Designing a minibinder for a PIN family toxin

An exposed phenylalanine, with acidic and basic side chains nearby, marks the binding site on our target, the PIN family toxin component of a Burkholderiaceae toxin-antitoxin system.

The target sequence is: MSVLDLCPKILGMSTPRLVIDTNVLLDLFVFEDPRVAALHDNITSKRCLVFFCSEMLDEFRDVLGRAQFSLSKEDQNNILRYWQNLGTLASIEHSAPVRCSDPDDQIFINLAFQIRPATLYSKDLALIDLRNNLRDLKIELLTY

The starting minibinder has 64 residues: PSPKLRRELQKMMILLQSKHRFLMRRLNKALAAGIPADAPEIVELRRMIREVKRMMAIVAELSQ

That phenylalanine is target F31, and the binder lays its first helix across it. All the complexes here are modeled, so both structures and binding outcomes are predictions, not measurements. Each candidate mutates the best binder so far, called the parent, which stays in place until a candidate outperforms it.

Binder K19 rests on target F31 and hydrogen-bonds to the Q68 backbone, while binder R21 forms a salt bridge with target D33 beside R35. Would you classify K19I with R21M as affinity-enhancing, affinity-reducing or neutral? It is predicted to be strongly affinity-reducing. No reliable bound arrangement emerges, perhaps because both polar links are removed at once.

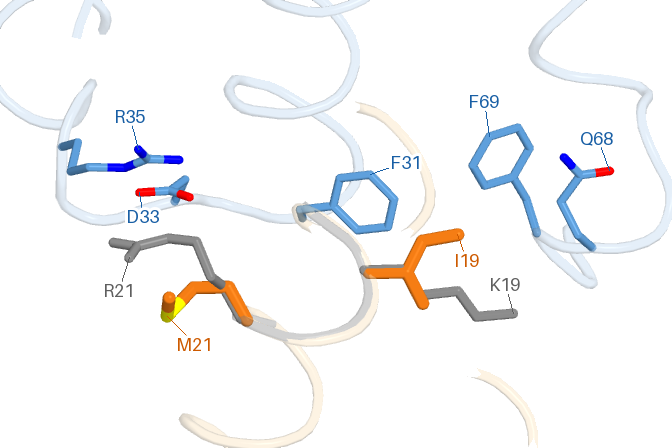
K19I and R21M on the parent's pose near target F31, D33 and Q68, with old side chains gray, new ones orange and target residues blue. In every panel, a dashed line is a polar contact in that particular model; some don't hold up in repeat predictions, and the text doesn't count them.

Binder F22 also lies against target F31. Can you tell whether F22Y binds more tightly or more loosely than the parent? More tightly, in the prediction, and it becomes the parent. Tyrosine keeps the ring contact with target F31, though the contacts do not explain why its hydroxyl helps.

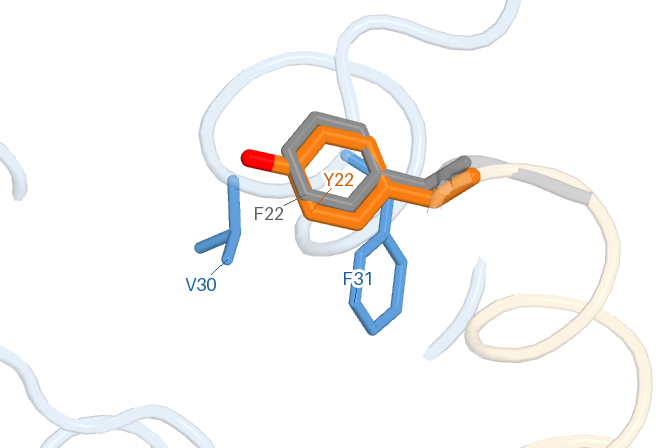
F22Y beside target V30 and F31.

Binder R7 leans on target S101 and D102, and binder K11 pairs with target D102 and D105. Would R7P with K11R strengthen the grip? No, the modeled grip is far weaker, and the binder's placement is uncertain. Proline may disturb the helix, or arginine may fit the acidic cluster poorly.

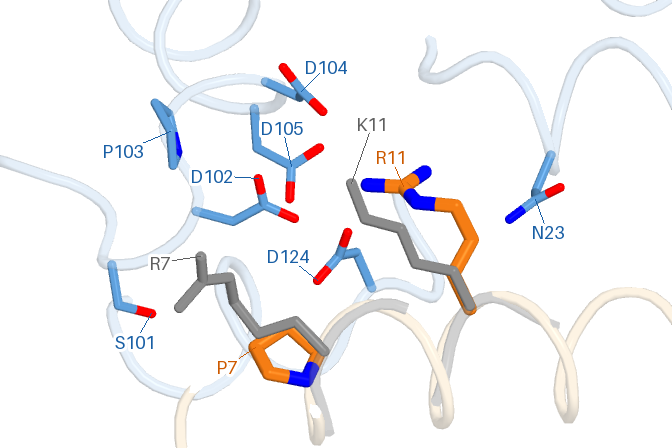
R7P and K11R on the parent's pose near target S101, D102 and D105.

Which direction does binding move with K19V alone, replacing the lysine that reaches target F31 and Q68? Sharply downward, by prediction, with no dependable pose. Valine is probably too short to span those residues, and its branching near the backbone is unfavorable in a helix.

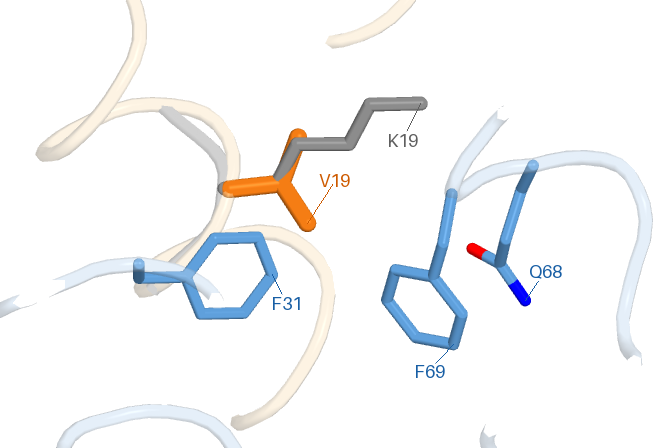
K19V on the parent's pose near target F31, Q68 and F69.

Binder E8 sits near target D104, negative beside negative. Should you prioritize E8K when choosing binders to make? No, predicted binding falls steeply, and the model cannot place the binder with confidence. Reversing the charge looks sensible on paper, and the contacts leave the loss unexplained.

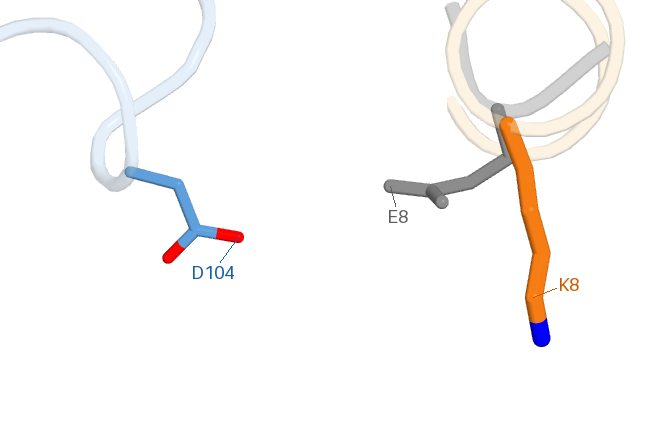
E8K beside target D104.

Binder I14 nestles against target N23 and K123. Binder R25 pairs with target D33, touches P34 and hydrogen-bonds to the F31 backbone. Is I14T with R25K enhancing, reducing or neutral? It greatly reduces predicted affinity and leaves the pose unresolved. Threonine offers less nonpolar surface and lysine fewer hydrogen-bond donors, so either could be responsible.

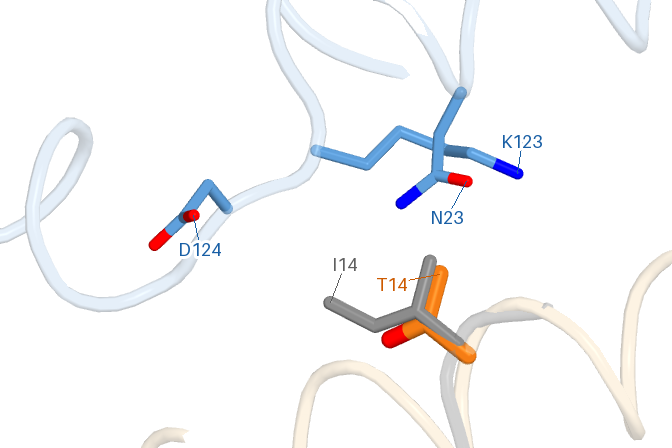
I14T on the parent's pose near target N23, K123 and D124.

K19R and R21K exchange the binder's basic residues facing target F31 and Q68 at one spot and D33 at the other. Would you expect tighter or looser binding? Much looser, the prediction says, with no trustworthy pose. Both charges are preserved, which suggests that side-chain shape matters at one or both positions.

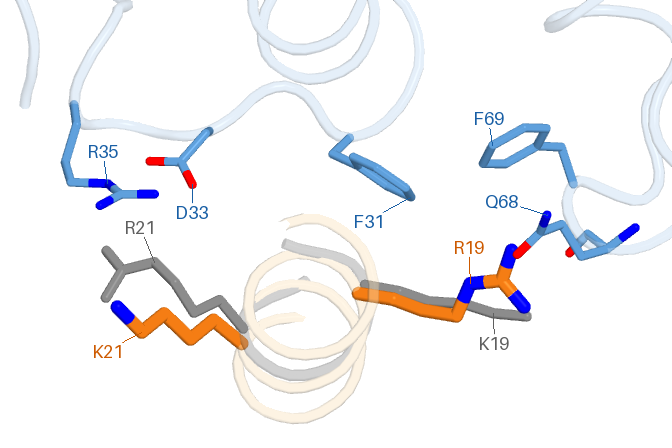
K19R and R21K on the parent's pose near target F31, D33 and Q68.

Binder L15 contacts target F31 and F69, and binder R25 holds target D33. Would L15I with R25E strengthen the hold? No, the computed hold weakens greatly, and no clear pose appears. Glutamate would probably repel target D33, although the reshaped side chain at binder position 15 may also contribute.

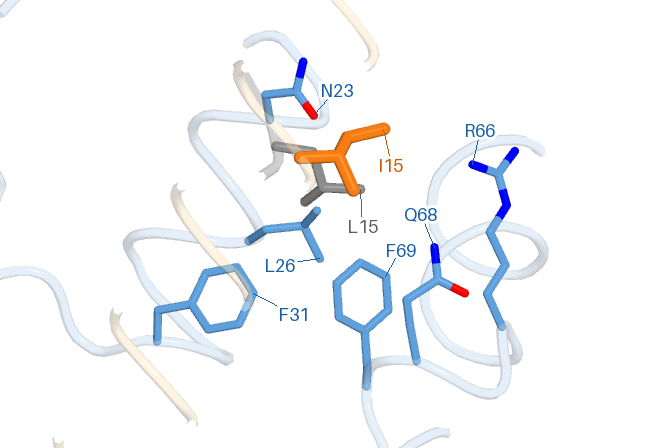
L15I among target L26, F31 and F69.

Binder Q10 lies against target L125. Which way does binding move with Q10W? Far downward in the prediction, without a settled pose. A leucine seems a good neighbor for tryptophan, but there may be too little room for the large ring.

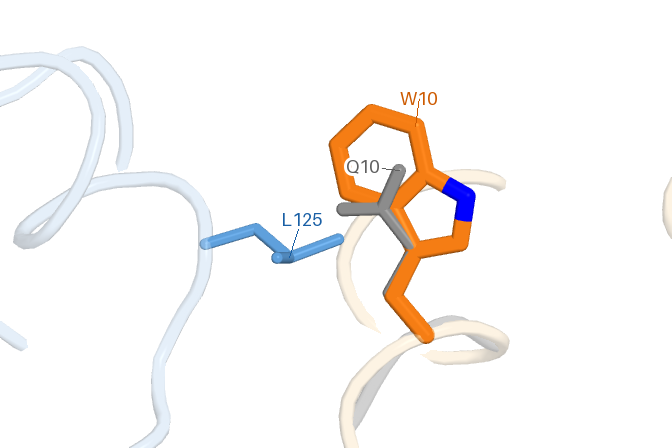
Q10W on the parent's pose beside target L125.

Does K11M, replacing the lysine paired with target D102 and D105, deserve priority? No, expected binding drops a long way. Methionine only grazes target E59 and R66. Binder R7 takes over both salt bridges, but apparently cannot make up for a lysine set into the acidic cluster.

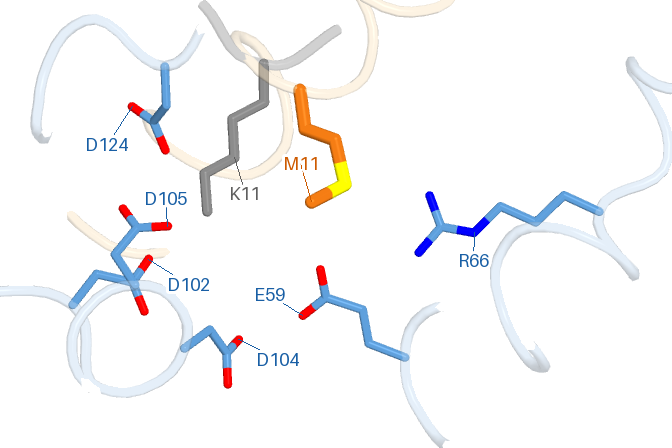
K11M with target E59, R66, D102 and D105.

Binder R21 attracts target D33 but also lies against the like-charged R35. How would you classify R21W? As strongly affinity-reducing in the model, which finds no convincing pose. Losing the salt bridge plausibly costs more than relieving the repulsion gains.

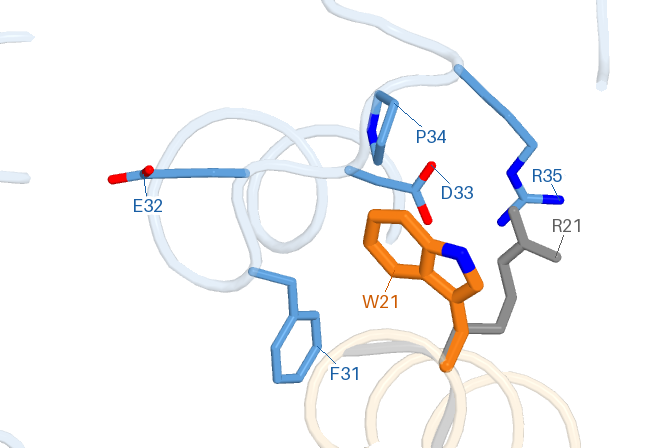
R21W on the parent's pose near target D33, P34 and R35.

Binder M12 has no consistent partner, while binder K19 meets target F31 and the Q68 backbone. Would you say M12E with K19F binds more tightly or more loosely? Far more tightly, by prediction, and both mutations join the parent. Binder E12 forms a salt bridge with target R66, and binder F19 settles against target F31, Q68 and F69. Binder L15 also trades target F31 for L26. The charge pair and the aromatic packing may both help, but their shares cannot be separated.

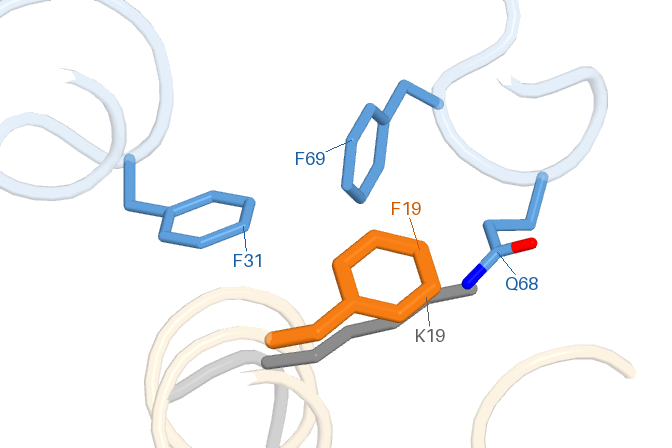
K19F with target F31, Q68 and F69.

Would I14Q with F19Y strengthen the grip, changing the isoleucine on target N23 and K123 and the ring on target F31, Q68 and F69? No, the predicted grip weakens. Binder Q14 hydrogen-bonds to the target K123 backbone but leaves N23, while binder Y19 keeps its packing and bonds to the target Q68 backbone. These added bonds may not repay the cost of taking polar groups out of water.

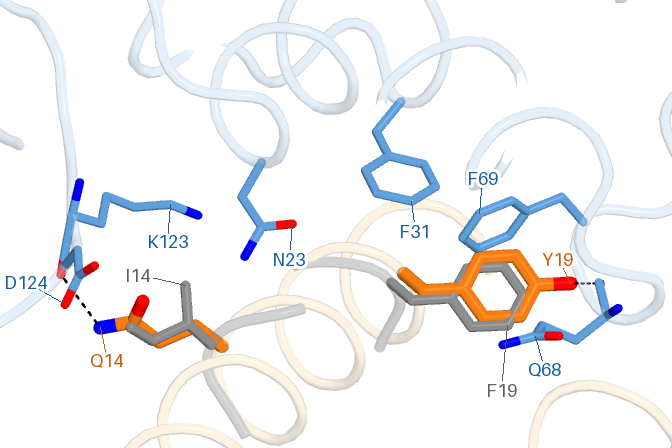
I14Q and F19Y with target N23, F31, Q68 and K123.

Binder Y22 rests on target F31. Where does binding go with Y22Q? Steeply downward, as computed, and the pose becomes uncertain. Phenylalanine and tyrosine both make this contact, so an aromatic ring seems to be what the position needs.

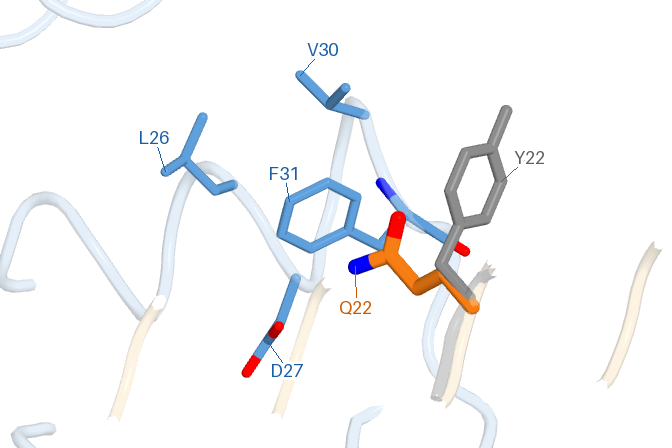
Y22Q on the parent's pose near target V30 and F31.

Binder R21 still meets target D33 and R35. Should you prioritize R21W now that the parent carries E12 and F19? No, predicted binding again falls heavily. This time tryptophan is seen skimming target D33, P34 and R35, and binder R25 also loses its salt bridge to target D33. The mutation seems to disrupt both arginines' hold on this loop.

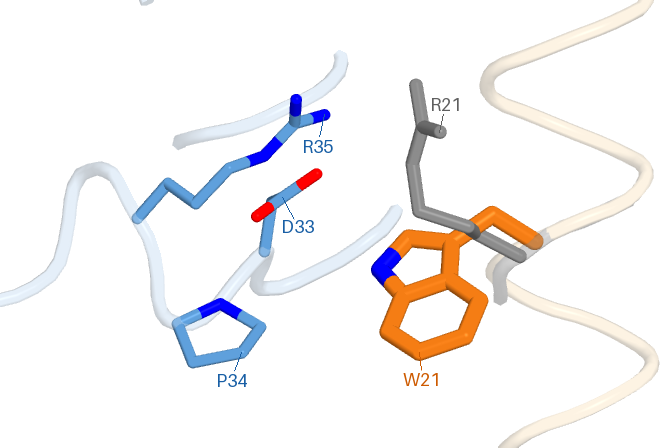
R21W beside target D33, P34 and R35.

Binder L15 now contacts target L26 and F69, and binder R25 engages target F31, D33 and P34. In which class does L15S with R25K belong? Strongly affinity-reducing, according to the model. The binder adopts a different pose, with its S15 against target R81 and N85 and its K25 paired with target D75. Losing leucine's nonpolar anchor could explain the move, though R25K may share the blame.

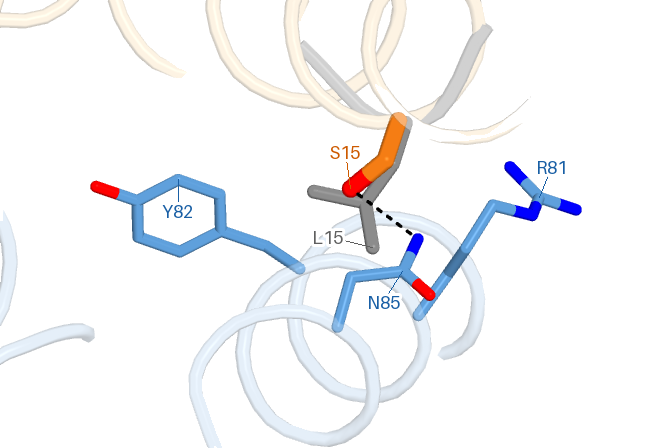
L15S near target R81, Y82 and N85, with the parent laid onto the new pose.

Can you judge whether I14H alone, replacing the isoleucine on target N23 and K123, binds more tightly or more loosely? Much more loosely, in the prediction. Histidine only brushes target N23, K123 and L125, suggesting that a flat, polar ring cannot reproduce isoleucine's fit.

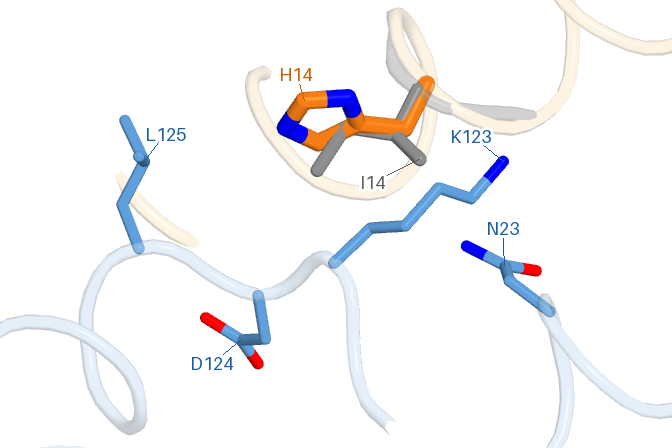
I14H with target N23, K123 and L125.

Binder M48, on the second helix, scarcely reaches target Q68, while binder I14 remains on target N23 and K123. Would I14F with M48L strengthen binding? No, modeled binding weakens. Binder F14 contacts target K123 and L125 but leaves N23, and binder L48 stays marginal. The altered fit at position 14 is the likelier cause, though it is not isolated.

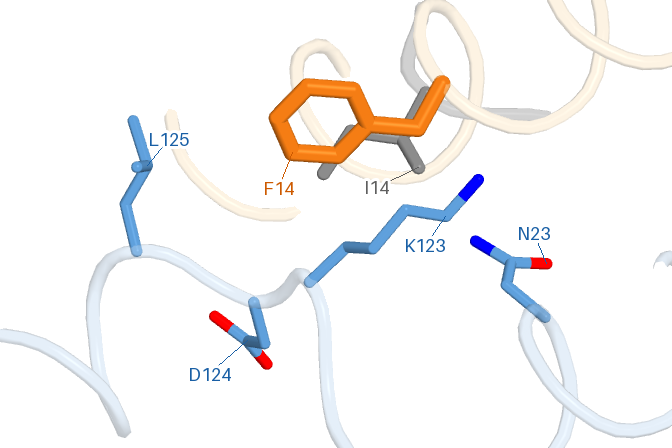
I14F with target N23, K123 and L125.

Binder R7 lies on target S101 and D102, and binder M55, on the second helix, has no lasting contact. Which direction does binding move with R7Y and M55Q? Upward, by prediction, and both are kept. Binder Y7 retains the old contacts, hydrogen-bonds to target S101 and reaches A126, while binder Q55 hydrogen-bonds to target Q68. Binder K4 also gains a salt bridge to target D104, and binder K11 a backbone hydrogen bond with target N23. Either mutation may help by extending the interface.

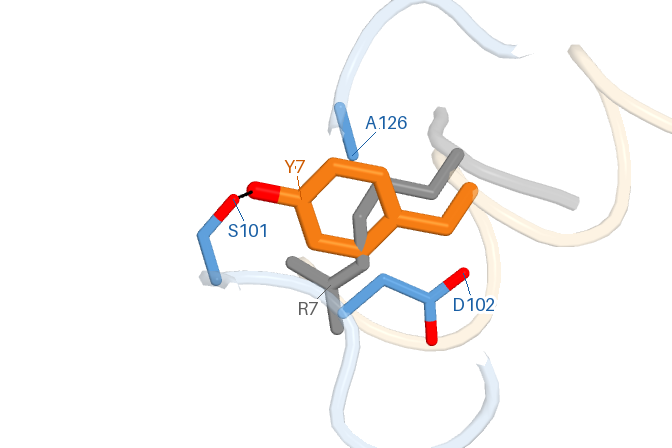
R7Y with target S101, D102 and A126.

This candidate is the best of the series, with a confidently modeled interface and far better predicted binding than the start. It carries R7Y, M12E, K19F, F22Y and M55Q.

Its sequence is: PSPKLRYELQKEMILLQSFHRYLMRRLNKALAAGIPADAPEIVELRRMIREVKRQMAIVAELSQ

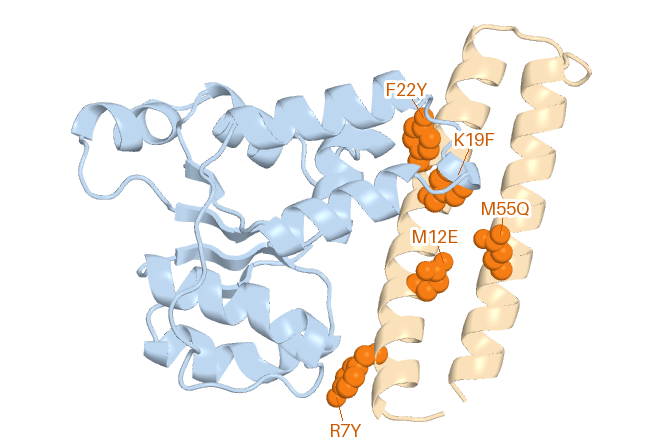
The whole final complex, with the target pale blue, the binder pale orange and side chains that differ from the start as orange spheres.

What, then, does this target want? The predictions favor a helix with a nonpolar center: leucine at binder position 15, phenylalanine at 19 and tyrosine at 22, together covering target L26, F31 and F69. Isoleucine is preferred at 14, against target N23 and K123. Binder S18 hydrogen-bonds to target D27 and K123, though no candidate tests it.

Around that center, they favor matched charges: binder K11 for target D102, D105 and D124, binder E12 for target R66, and binder R21 and R25 for target D33. Binder Y7 and Q55 add hydrogen bonds, although they, like binder E12 and F19, are supported only as a pair.

The predictions argue against removing the charge at binder position 11 or the ring at 22, and against tryptophan at 10 or 21, histidine at 14, valine at 19 and lysine at 8. They also advise care with lysine and arginine exchanges, since every candidate containing one, always alongside another mutation, fares far worse.